A lone methionine, on a loop between a helix and a strand, marks the middle of the site examined here on an ACT domain-containing protein. The binder is a 72-residue minibinder. Nothing is measured in the laboratory: every structure and every effect comes from computation.

Target sequence: MKDITIVVENKPGALADLGETLGKENINMEGLCGTLCEGEDLIHILVENPGKAYNVLERAGFKIKSQREVLVVEIKDIVKKPGSGGNLFRKLAHEEINIDLIYLAENNRLVIGVDDLKKAKTVL

Starting binder: SSSEKLARVTFLVRGPDGKLETIEVIYDFNDPEYRKLSSSESGISLAVAERLIEELRKQGYKVLAWVAVRIS

This is the structural model for those sequences.
Amino acid sequence: MKDITIVVENKPGALADLGETLGKENINMEGLCGTLCEGEDLIHILVENPGKAYNVLERAGFKIKSQREVLVVEIKDIVKKPGSGGNLFRKLAHEEINIDLIYLAENNRLVIGVDDLKKAKTVL
Amino acid sequence: SSSEKLARVTFLVRGPDGKLETIEVIYDFNDPEYRKLSSSESGISLAVAERLIEELRKQGYKVLAWVAVRIS
């Protein structure tokens, strides 16, 4: 699965426009995360069909910052249990793998963007 | 049931006192208030997330990140 990262303007309606664009094409967002940092407002979406999502967003004029492979890890009851992901994070930190993206997805899944995907897959 | 659809939005925020904290909001996709914001969205709504961010900002929070997921 892939994460699509979109740059949005920090103004009223920017997120609503993005959502409307995806909804009109029946693109289901399995996971959704936003970061509101100085410099850039970023929206991260996990989609089943990244090719369709990319084409829809590009046609609509959205700035796609990246498409990237991510770790998608099933963690039982992650939505209901505080701290259920902590052991995973310690494993990655122990191997000196940097996490730069994390969010929840449907079906008790965790989406993790890392600097060394190949190494992270061997640890998990 | 399929007639009741809930999303959870978890915000990482910095309060006016500089403290990091999380704020969680659960909403029903079919709530008329939220439905009017998200007429074309099928489920998790970016328009609703935007409304919630604006409400937090009015309370003096700086919203650093957030995640939304369907929970039913």
């Amino acid at each position: 699965m892939k994460d699509i990262t979109i740059v949005v303007e920090n103004k009223p309606g920017a997120l609503a426009d993005l959502g409307e664009t995806l909804g009109k094409e029946n693109i289901n967002m399995e996971g959704l995360c936003g970061t509101l940092c100085e410099g850039e407002d970023l929206i991260h979406i996990l989609v089943e069909n990244p090719g369709k999502a990319y084409n829809v967003l590009e046609r609509a004029g959205f700035k796609i910052k990246s498409q990237r492979e991510v770790l998608v890890v099933e963690i039982k009851d992650i939505v209901k249990k505080p701290g259920s992901g902590g052991n995973l994070f310690r494993k990655l930190a122990h191997e000196e793998i940097n996490i730069d993206l994390i969010y929840l997805a449907e079906n008790n899944r965790l989406v993790i963007g890392v600097d060394d995907l190949k190494k992270a897959k061997t640890v998990l | 049931s399929s007639s009741e659809k809930l999303a959870r939005v978890t915000f990482l925020v910095r309060g006016p006192d500089g403290k990091l904290e999380t704020i969680e909001v659960i909403y029903d996709f079919n709530d008329p208030e939220y439905r009017k914001l998200s007429s074309s969205e099928s489920g998790i709504s970016l328009a609703v997330a935007e409304r919630l961010i604006e409400e937090l900002r009015k309370q003096g929070y700086k919203v650093l990140a957030w995640v939304a997921v369907r929970i039913s």

The starting binder has no reliable predicted placement on the target. Every swap is made in the binder, and each mutant is compared with the working design, the best one up to that point.

## Mutant 1: E50Q

For E50Q, the computation gives weaker binding to the target. The swap removes a negative charge from the binder's second helix. Neither version docks convincingly, so contacts cannot explain the loss.

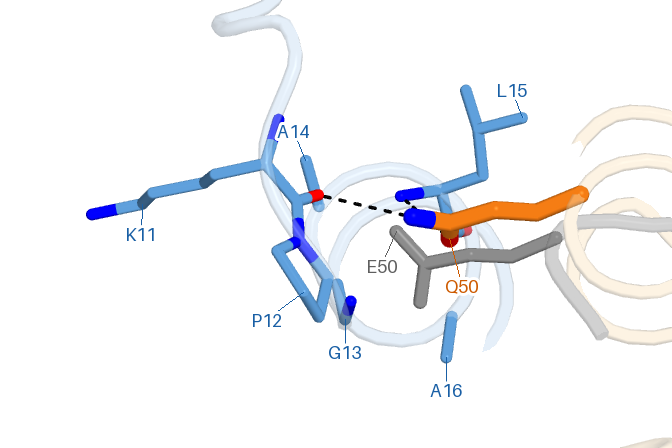
E50Q near target Gly13, Ala14 and Leu15, with the old side chain gray, the new one orange and target residues blue. In every panel, a dashed line is a polar contact in that particular model; the text counts only contacts that most of the models share.

## Mutant 2: A47K

A47K amounts to a downgrade in predicted binding. A long, positive side chain replaces a methyl group on the same helix, and the binder's placement stays uncertain.

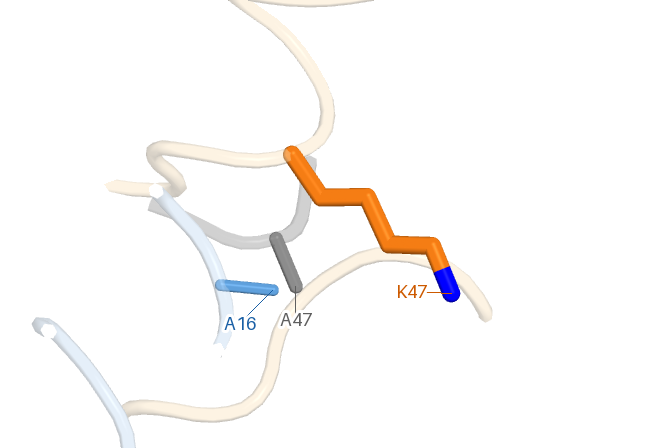
A47K beside target Ala16.

## Mutant 3: E41R+L46F+A65T

The binder bearing E41R+L46F+A65T is predicted to stick less well than the working design. The second helix takes a charge reversal and an aromatic ring, and the third strand a branched hydroxyl side chain. No dependable pose emerges, and the three effects cannot be separated.

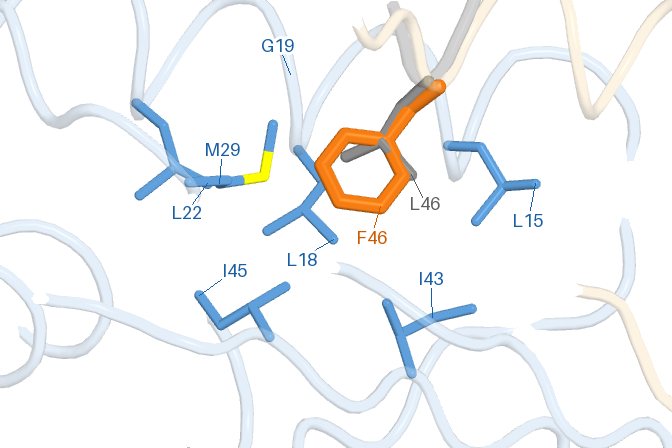
L46F among target Leu15, Leu18, Gly19, Leu22 and Met29.

## Mutant 4: S40T

With S40T, predicted binding goes up, and a credible pose appears. Binder Thr40, in the loop before the second helix, hydrogen-bonds to the backbone of target Glu20 and rests against Gly23 and Lys24. Threonine keeps serine's hydroxyl and adds a methyl group, which may help seat the loop on the target helix. This mutant becomes the working design.

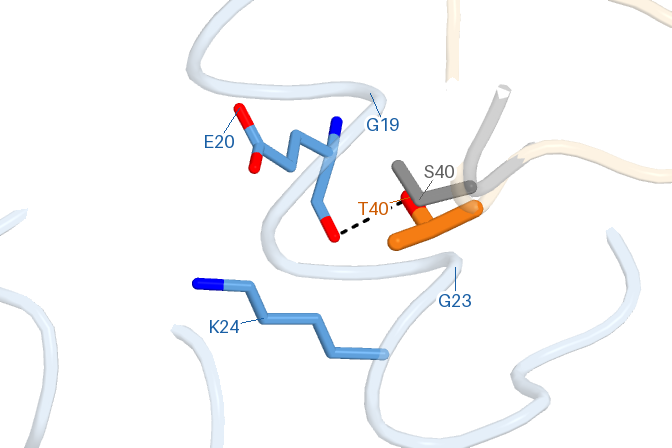
S40T with target Gly19, Glu20, Gly23 and Lys24.

## Mutant 5: S42N

Modelled affinity after S42N stands below that of the working design. Neither serine nor asparagine makes a lasting target contact from this position in the second helix. Binder Ile44 loses its packing on target Met29, so the cost may be indirect.

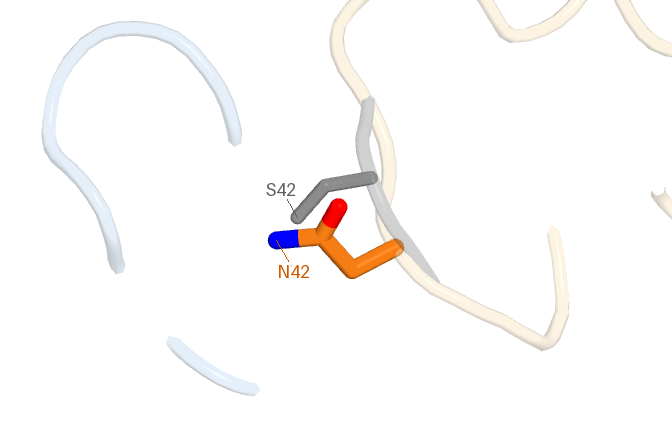
S42N, with no target residue near enough to draw.

## Mutant 6: L46K

Owing to L46K, the predicted complex weakens sharply. Binder Leu46 reaches from the second helix into a nonpolar patch formed by target Leu15, Leu18, Gly19, Met29 and Leu32. With lysine, the binder no longer finds a reliable pose, probably because burying a charge there is costly.

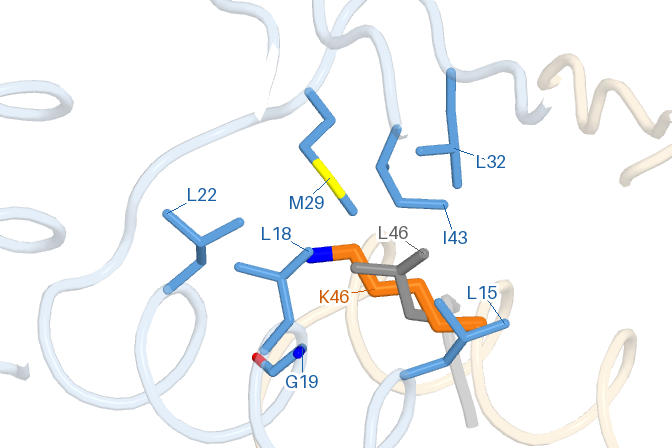
L46K laid onto the earlier pose, among target Leu15, Leu18, Met29 and Leu32.

## Mutant 7: T40Y+E41Q+L46F

T40Y+E41Q+L46F gives much weaker computed binding. The swaps replace binder Thr40, with its hydrogen bond to the target Glu20 backbone, Glu41, which lies against target Gly19, and Leu46 in the nonpolar patch. Docking becomes uncertain. The two new rings may crowd the target helix, but no swap is isolated.

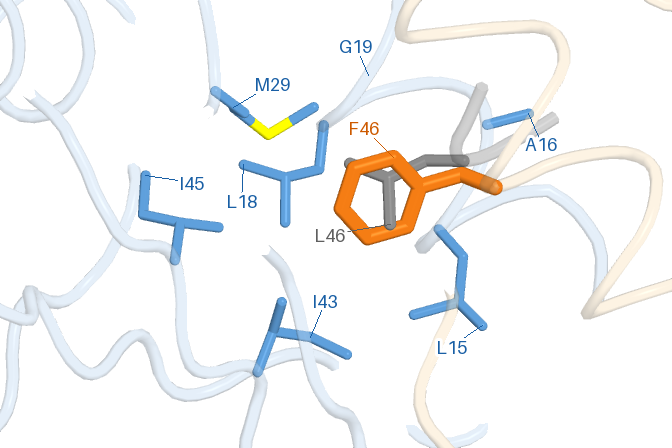
L46F with target Leu15, Leu18, Gly19 and Met29.

## Mutant 8: V63A

V63A counts as a large downgrade in predicted binding. Binder Val63, on the third strand, only grazes target Leu36, yet alanine leaves no trustworthy pose. So light a contact hardly explains this. Valine favors strands more than alanine does and may support the binder's own fold.

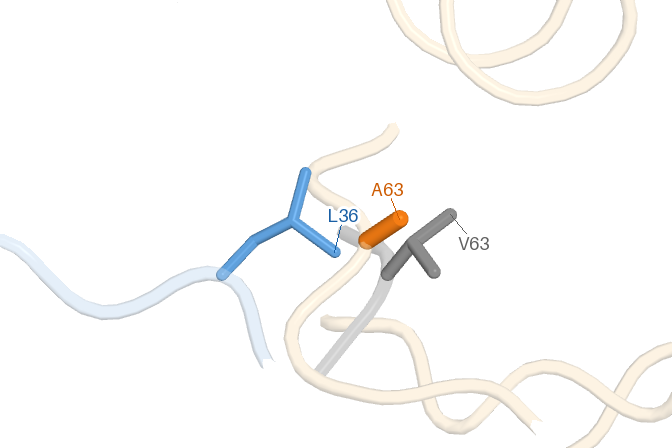
V63A beside target Leu36.

## Mutant 9: L46A

The binder bearing L46A is expected to stick far less well than the working design. Alanine is too short to fill the space among target Leu15, Leu18, Met29 and Leu32, and the pose becomes unreliable. Together with the lysine result, this suggests that binder position 46 needs both bulk and nonpolar character.

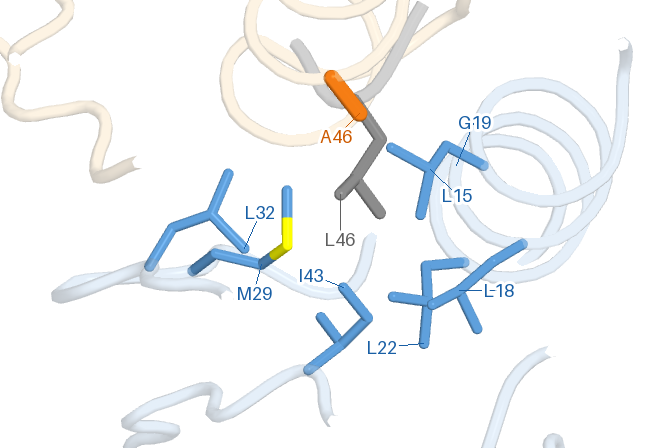
L46A laid onto the earlier pose, among target Leu15, Leu18, Met29 and Leu32.

## Mutant 10: I44L+A47W+A65L

With I44L+A47W+A65L, predicted binding goes down. Binder Leu44 gives up the packing that isoleucine makes on target Met29 and Leu32. Trp47 and Leu65, though larger, touch only what the alanines touch, target Ala16 and Thr35 respectively.

Binder Ser42 gains contact with target Met29, but Thr40 loses its hydrogen bond and Glu41 approaches the like-charged target Glu106. Any of these losses or the repulsion could contribute.

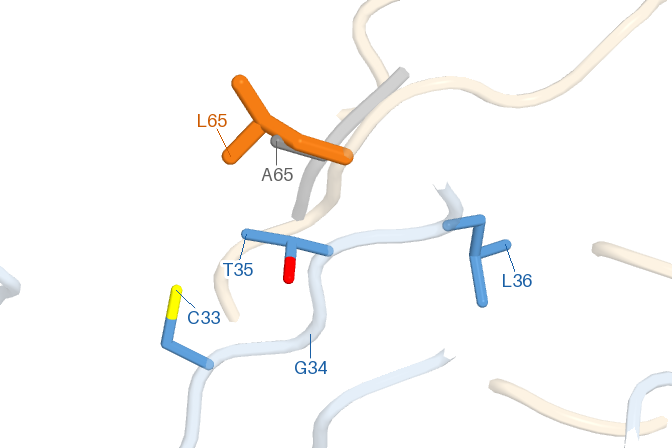
A65L with target Cys33, Gly34, Thr35 and Leu36.

## Mutant 11: W66F

Predicted affinity after W66F stands far above that of the working design. On the binder's third strand, Trp66 covers target Leu32, Cys33 and Gly34 and forms a backbone hydrogen bond with Gly34. Phenylalanine keeps that bond and the Leu32 and Gly34 packing, while trading Cys33 for target Ile43.

The smaller, wholly nonpolar ring probably fits this surface better, even though binder Ile44 and Val67 lose contact with target Leu32 and Cys33, respectively. The swap is carried forward.

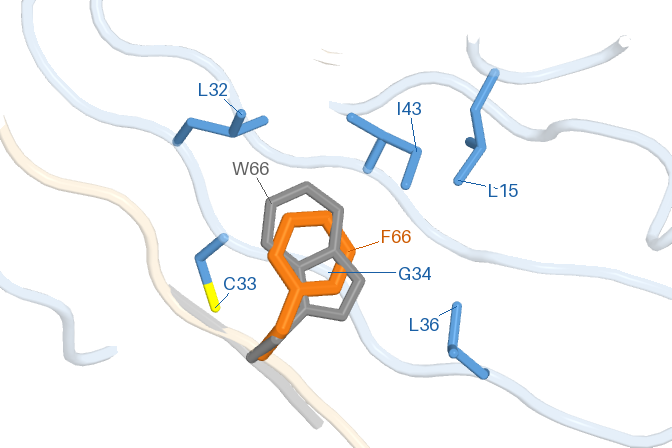
W66F with target Leu32, Cys33, Gly34 and Ile43.

## Mutant 12: S45I

Owing to S45I, the modelled complex strengthens. Binder Ser45, in the second helix, has no stable partner, whereas isoleucine packs against target Met29, a natural match for a nonpolar side chain.

The neighboring contacts also shift. Binder Ser38 hydrogen-bonds to target Glu20, Ser42 to the Ile27 backbone, and Gly43 backbone to backbone with Gly19. Binder Thr40 releases Glu20 and Lys24, and Glu41 leaves Gly19. The working design now includes S45I.

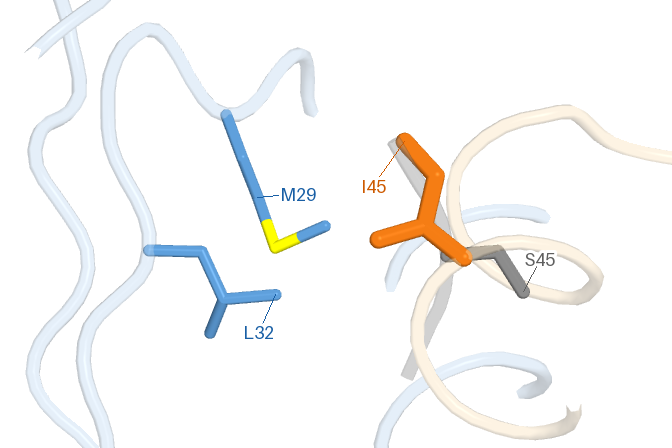
S45I with target Met29 and Leu32.

## Mutant 13: G43A+L46A+V67T

For G43A+L46A+V67T, the computation gives much weaker binding. Binder Ala43 touches target Gly19 but lacks glycine's backbone bond to it, and Ala46 retains only Leu15 from the nonpolar patch. Thr67 exchanges packing on target Leu104 for a hydrogen bond to the Leu32 backbone.

Binder Ser42 finds new partners in target Asn28 and Met29, while Ile45 leaves Met29 and Ser38 leaves Glu20. L46A is a likely contributor, given its earlier effect alone.

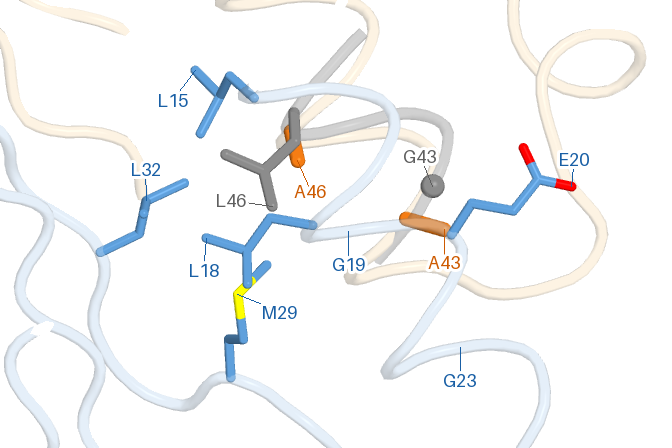
G43A and L46A with target Leu15, Leu18, Gly19, Glu20 and Met29.

## Mutant 14: S38H+L46F+R70K

S38H+L46F+R70K is a large downgrade in computed binding. Binder His38 only brushes target Ala16 and Glu20, losing serine's hydrogen bond, although Ser39 and Thr40 now bond to Glu20. Lys70, on the third strand, keeps the salt bridge to target Glu106 but drops arginine's hydrogen bonds to Asn28, Met29 and Glu106.

Binder Phe46 extends its reach to target Leu22 and Ile43, while Ile45 loses Met29 and Ser42 loses Ile27. Wider contact at one position evidently does not guarantee a better interface, though the blame cannot be assigned to one swap.

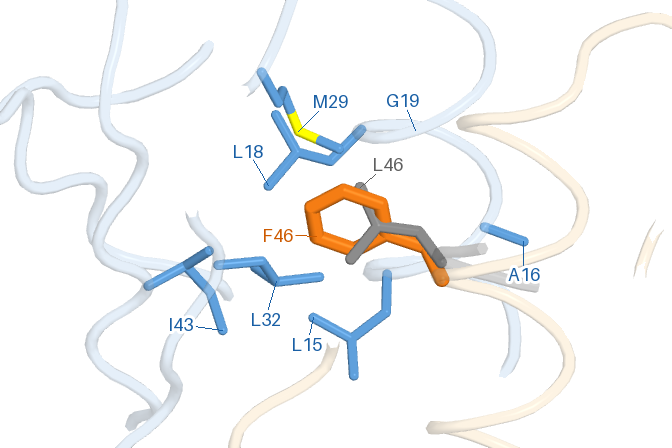
L46F among target Leu15, Leu18, Met29, Leu32 and Ile43.

## Mutant 15: G43A

The binder bearing G43A alone is predicted to hold the target less well than the working design. Alanine rests on target Glu20 and loses the backbone bond to Gly19. Binder Glu50 gains a hydrogen bond to the target Ala16 backbone, but Ile45 again parts from Met29. The added methyl group probably prevents the close approach of the two helices that glycine allows.

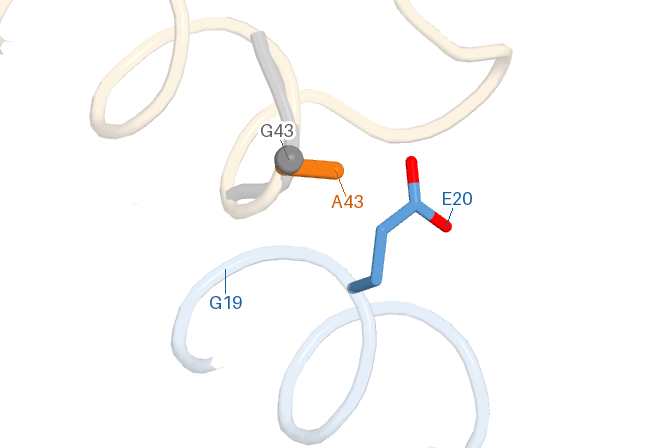
G43A with target Gly19 and Glu20.

## Mutant 16: S2N+A65S+A68N

With S2N+A65S+A68N, predicted binding goes up. Binder position 2, in a loop, has no lasting target contact either way. On the third strand, Ser65 lies against target Thr35 as alanine does, and Asn68 keeps the backbone bond to target Leu32 but not the packing on it.

Binder Val69 moves from target Ala105 and Glu106 to Leu104, and Arg70 loses its bond to the Met29 backbone. These contacts do not clearly explain the gain or single out a swap. All three are carried forward.

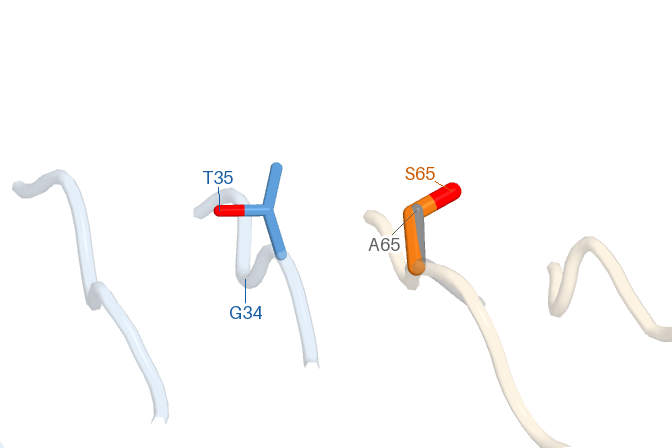
A65S with target Gly34 and Thr35.

## Mutant 17: F66E

Modelled affinity after F66E falls far below that of the working design. Binder Phe66 packs on target Leu32, Gly34, Leu36 and Ile43, and glutamate leaves no reliable pose. A carboxylate probably pays heavily for shedding water against this nonpolar surface.

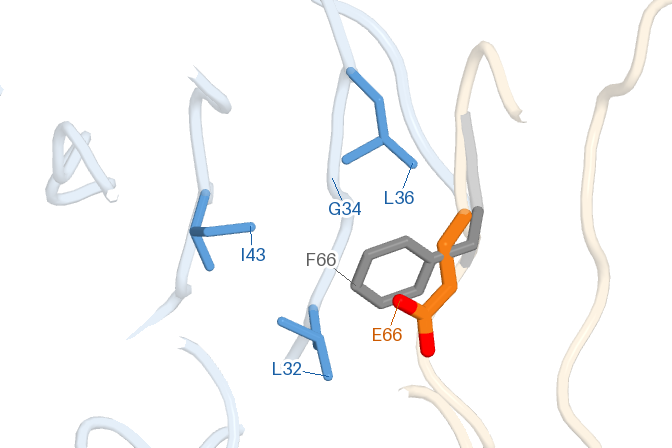
F66E laid onto the earlier pose, with target Leu32, Gly34, Leu36 and Ile43.

## Mutant 18: A47I+V67I+V69T

With A47I+V67I+V69T, the predicted complex stays about as strong as before. Binder Ile47 sits more fully on target Ala16, Ile67 adds Cys33 to its Leu104 contact, and Thr69 remains on Leu104. Binder Ser42 also reaches target Leu22, but Asn68 loses its backbone bond to Leu32. The gains and the loss may cancel, and the working design is unchanged.

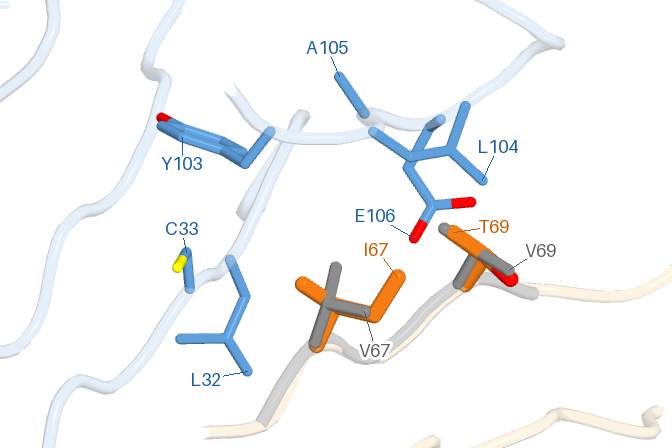
V67I and V69T with target Leu32, Cys33 and Leu104.

## Mutant 19: F66K

F66K gives much weaker computed binding. Lysine replaces the ring that covers target Leu32, Gly34, Leu36 and Ile43, and the placement becomes uncertain. Since either charge has this effect, the likely cause is lost nonpolar packing and an unpaired buried charge, whatever its sign.

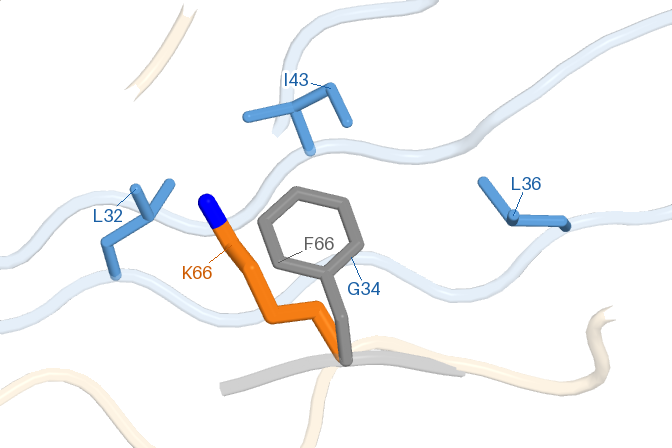
F66K laid onto the earlier pose, with target Leu32, Gly34, Leu36 and Ile43.

## The resulting design

The best design overall is mutant 16, which carries S2N+S40T+S45I+A65S+W66F+A68N. It is predicted to bind far better than the starting binder, with a confidently modelled interface.

Final binder: SNSEKLARVTFLVRGPDGKLETIEVIYDFNDPEYRKLSSTESGIILAVAERLIEELRKQGYKVLSFVNVRIS

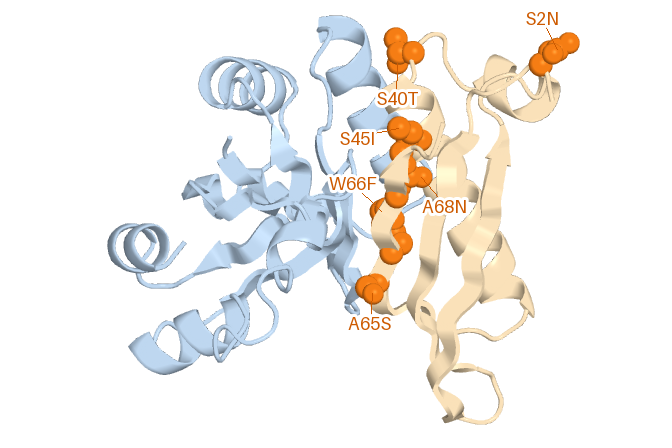
The whole final complex, with the target pale blue, the binder pale orange and side chains that differ from the start as orange spheres.

## What the target wants from a binder

The predictions favor two nonpolar anchors. Binder position 46 suits leucine, which fills the patch around target Leu15, Leu18, Met29 and Leu32. Position 66 suits phenylalanine, better than tryptophan, over target Leu32, Gly34, Leu36 and Ile43.

Along the target helix, the predictions favor glycine at binder position 43, opposite Gly19, and threonine over serine at position 40, against Gly23. Isoleucine at position 45 adds packing on target Met29. The binder's third strand pairs with the target strand through backbone bonds from Leu64, Phe66 and Asn68 to Leu36, Gly34 and Leu32, respectively, and valine is preferred to alanine at position 63.

Polar contacts line the rim of the model. Binder Ser38 bonds to target Glu20, Ser42 to the Ile27 backbone, Glu50 to the backbone of Gly13 through Leu15, and Arg57 to Asn10, while Arg70 forms a salt bridge with Glu106. Their individual worth in this pose is not established.

The predictions argue against charged side chains at either anchor, a small one at position 46, and even a methyl group at position 43. Phenylalanine at position 46 appears only in combinations, all with weaker predicted binding. Extra bulk at positions 47, 65 and 67 shows no benefit in the mutants tried.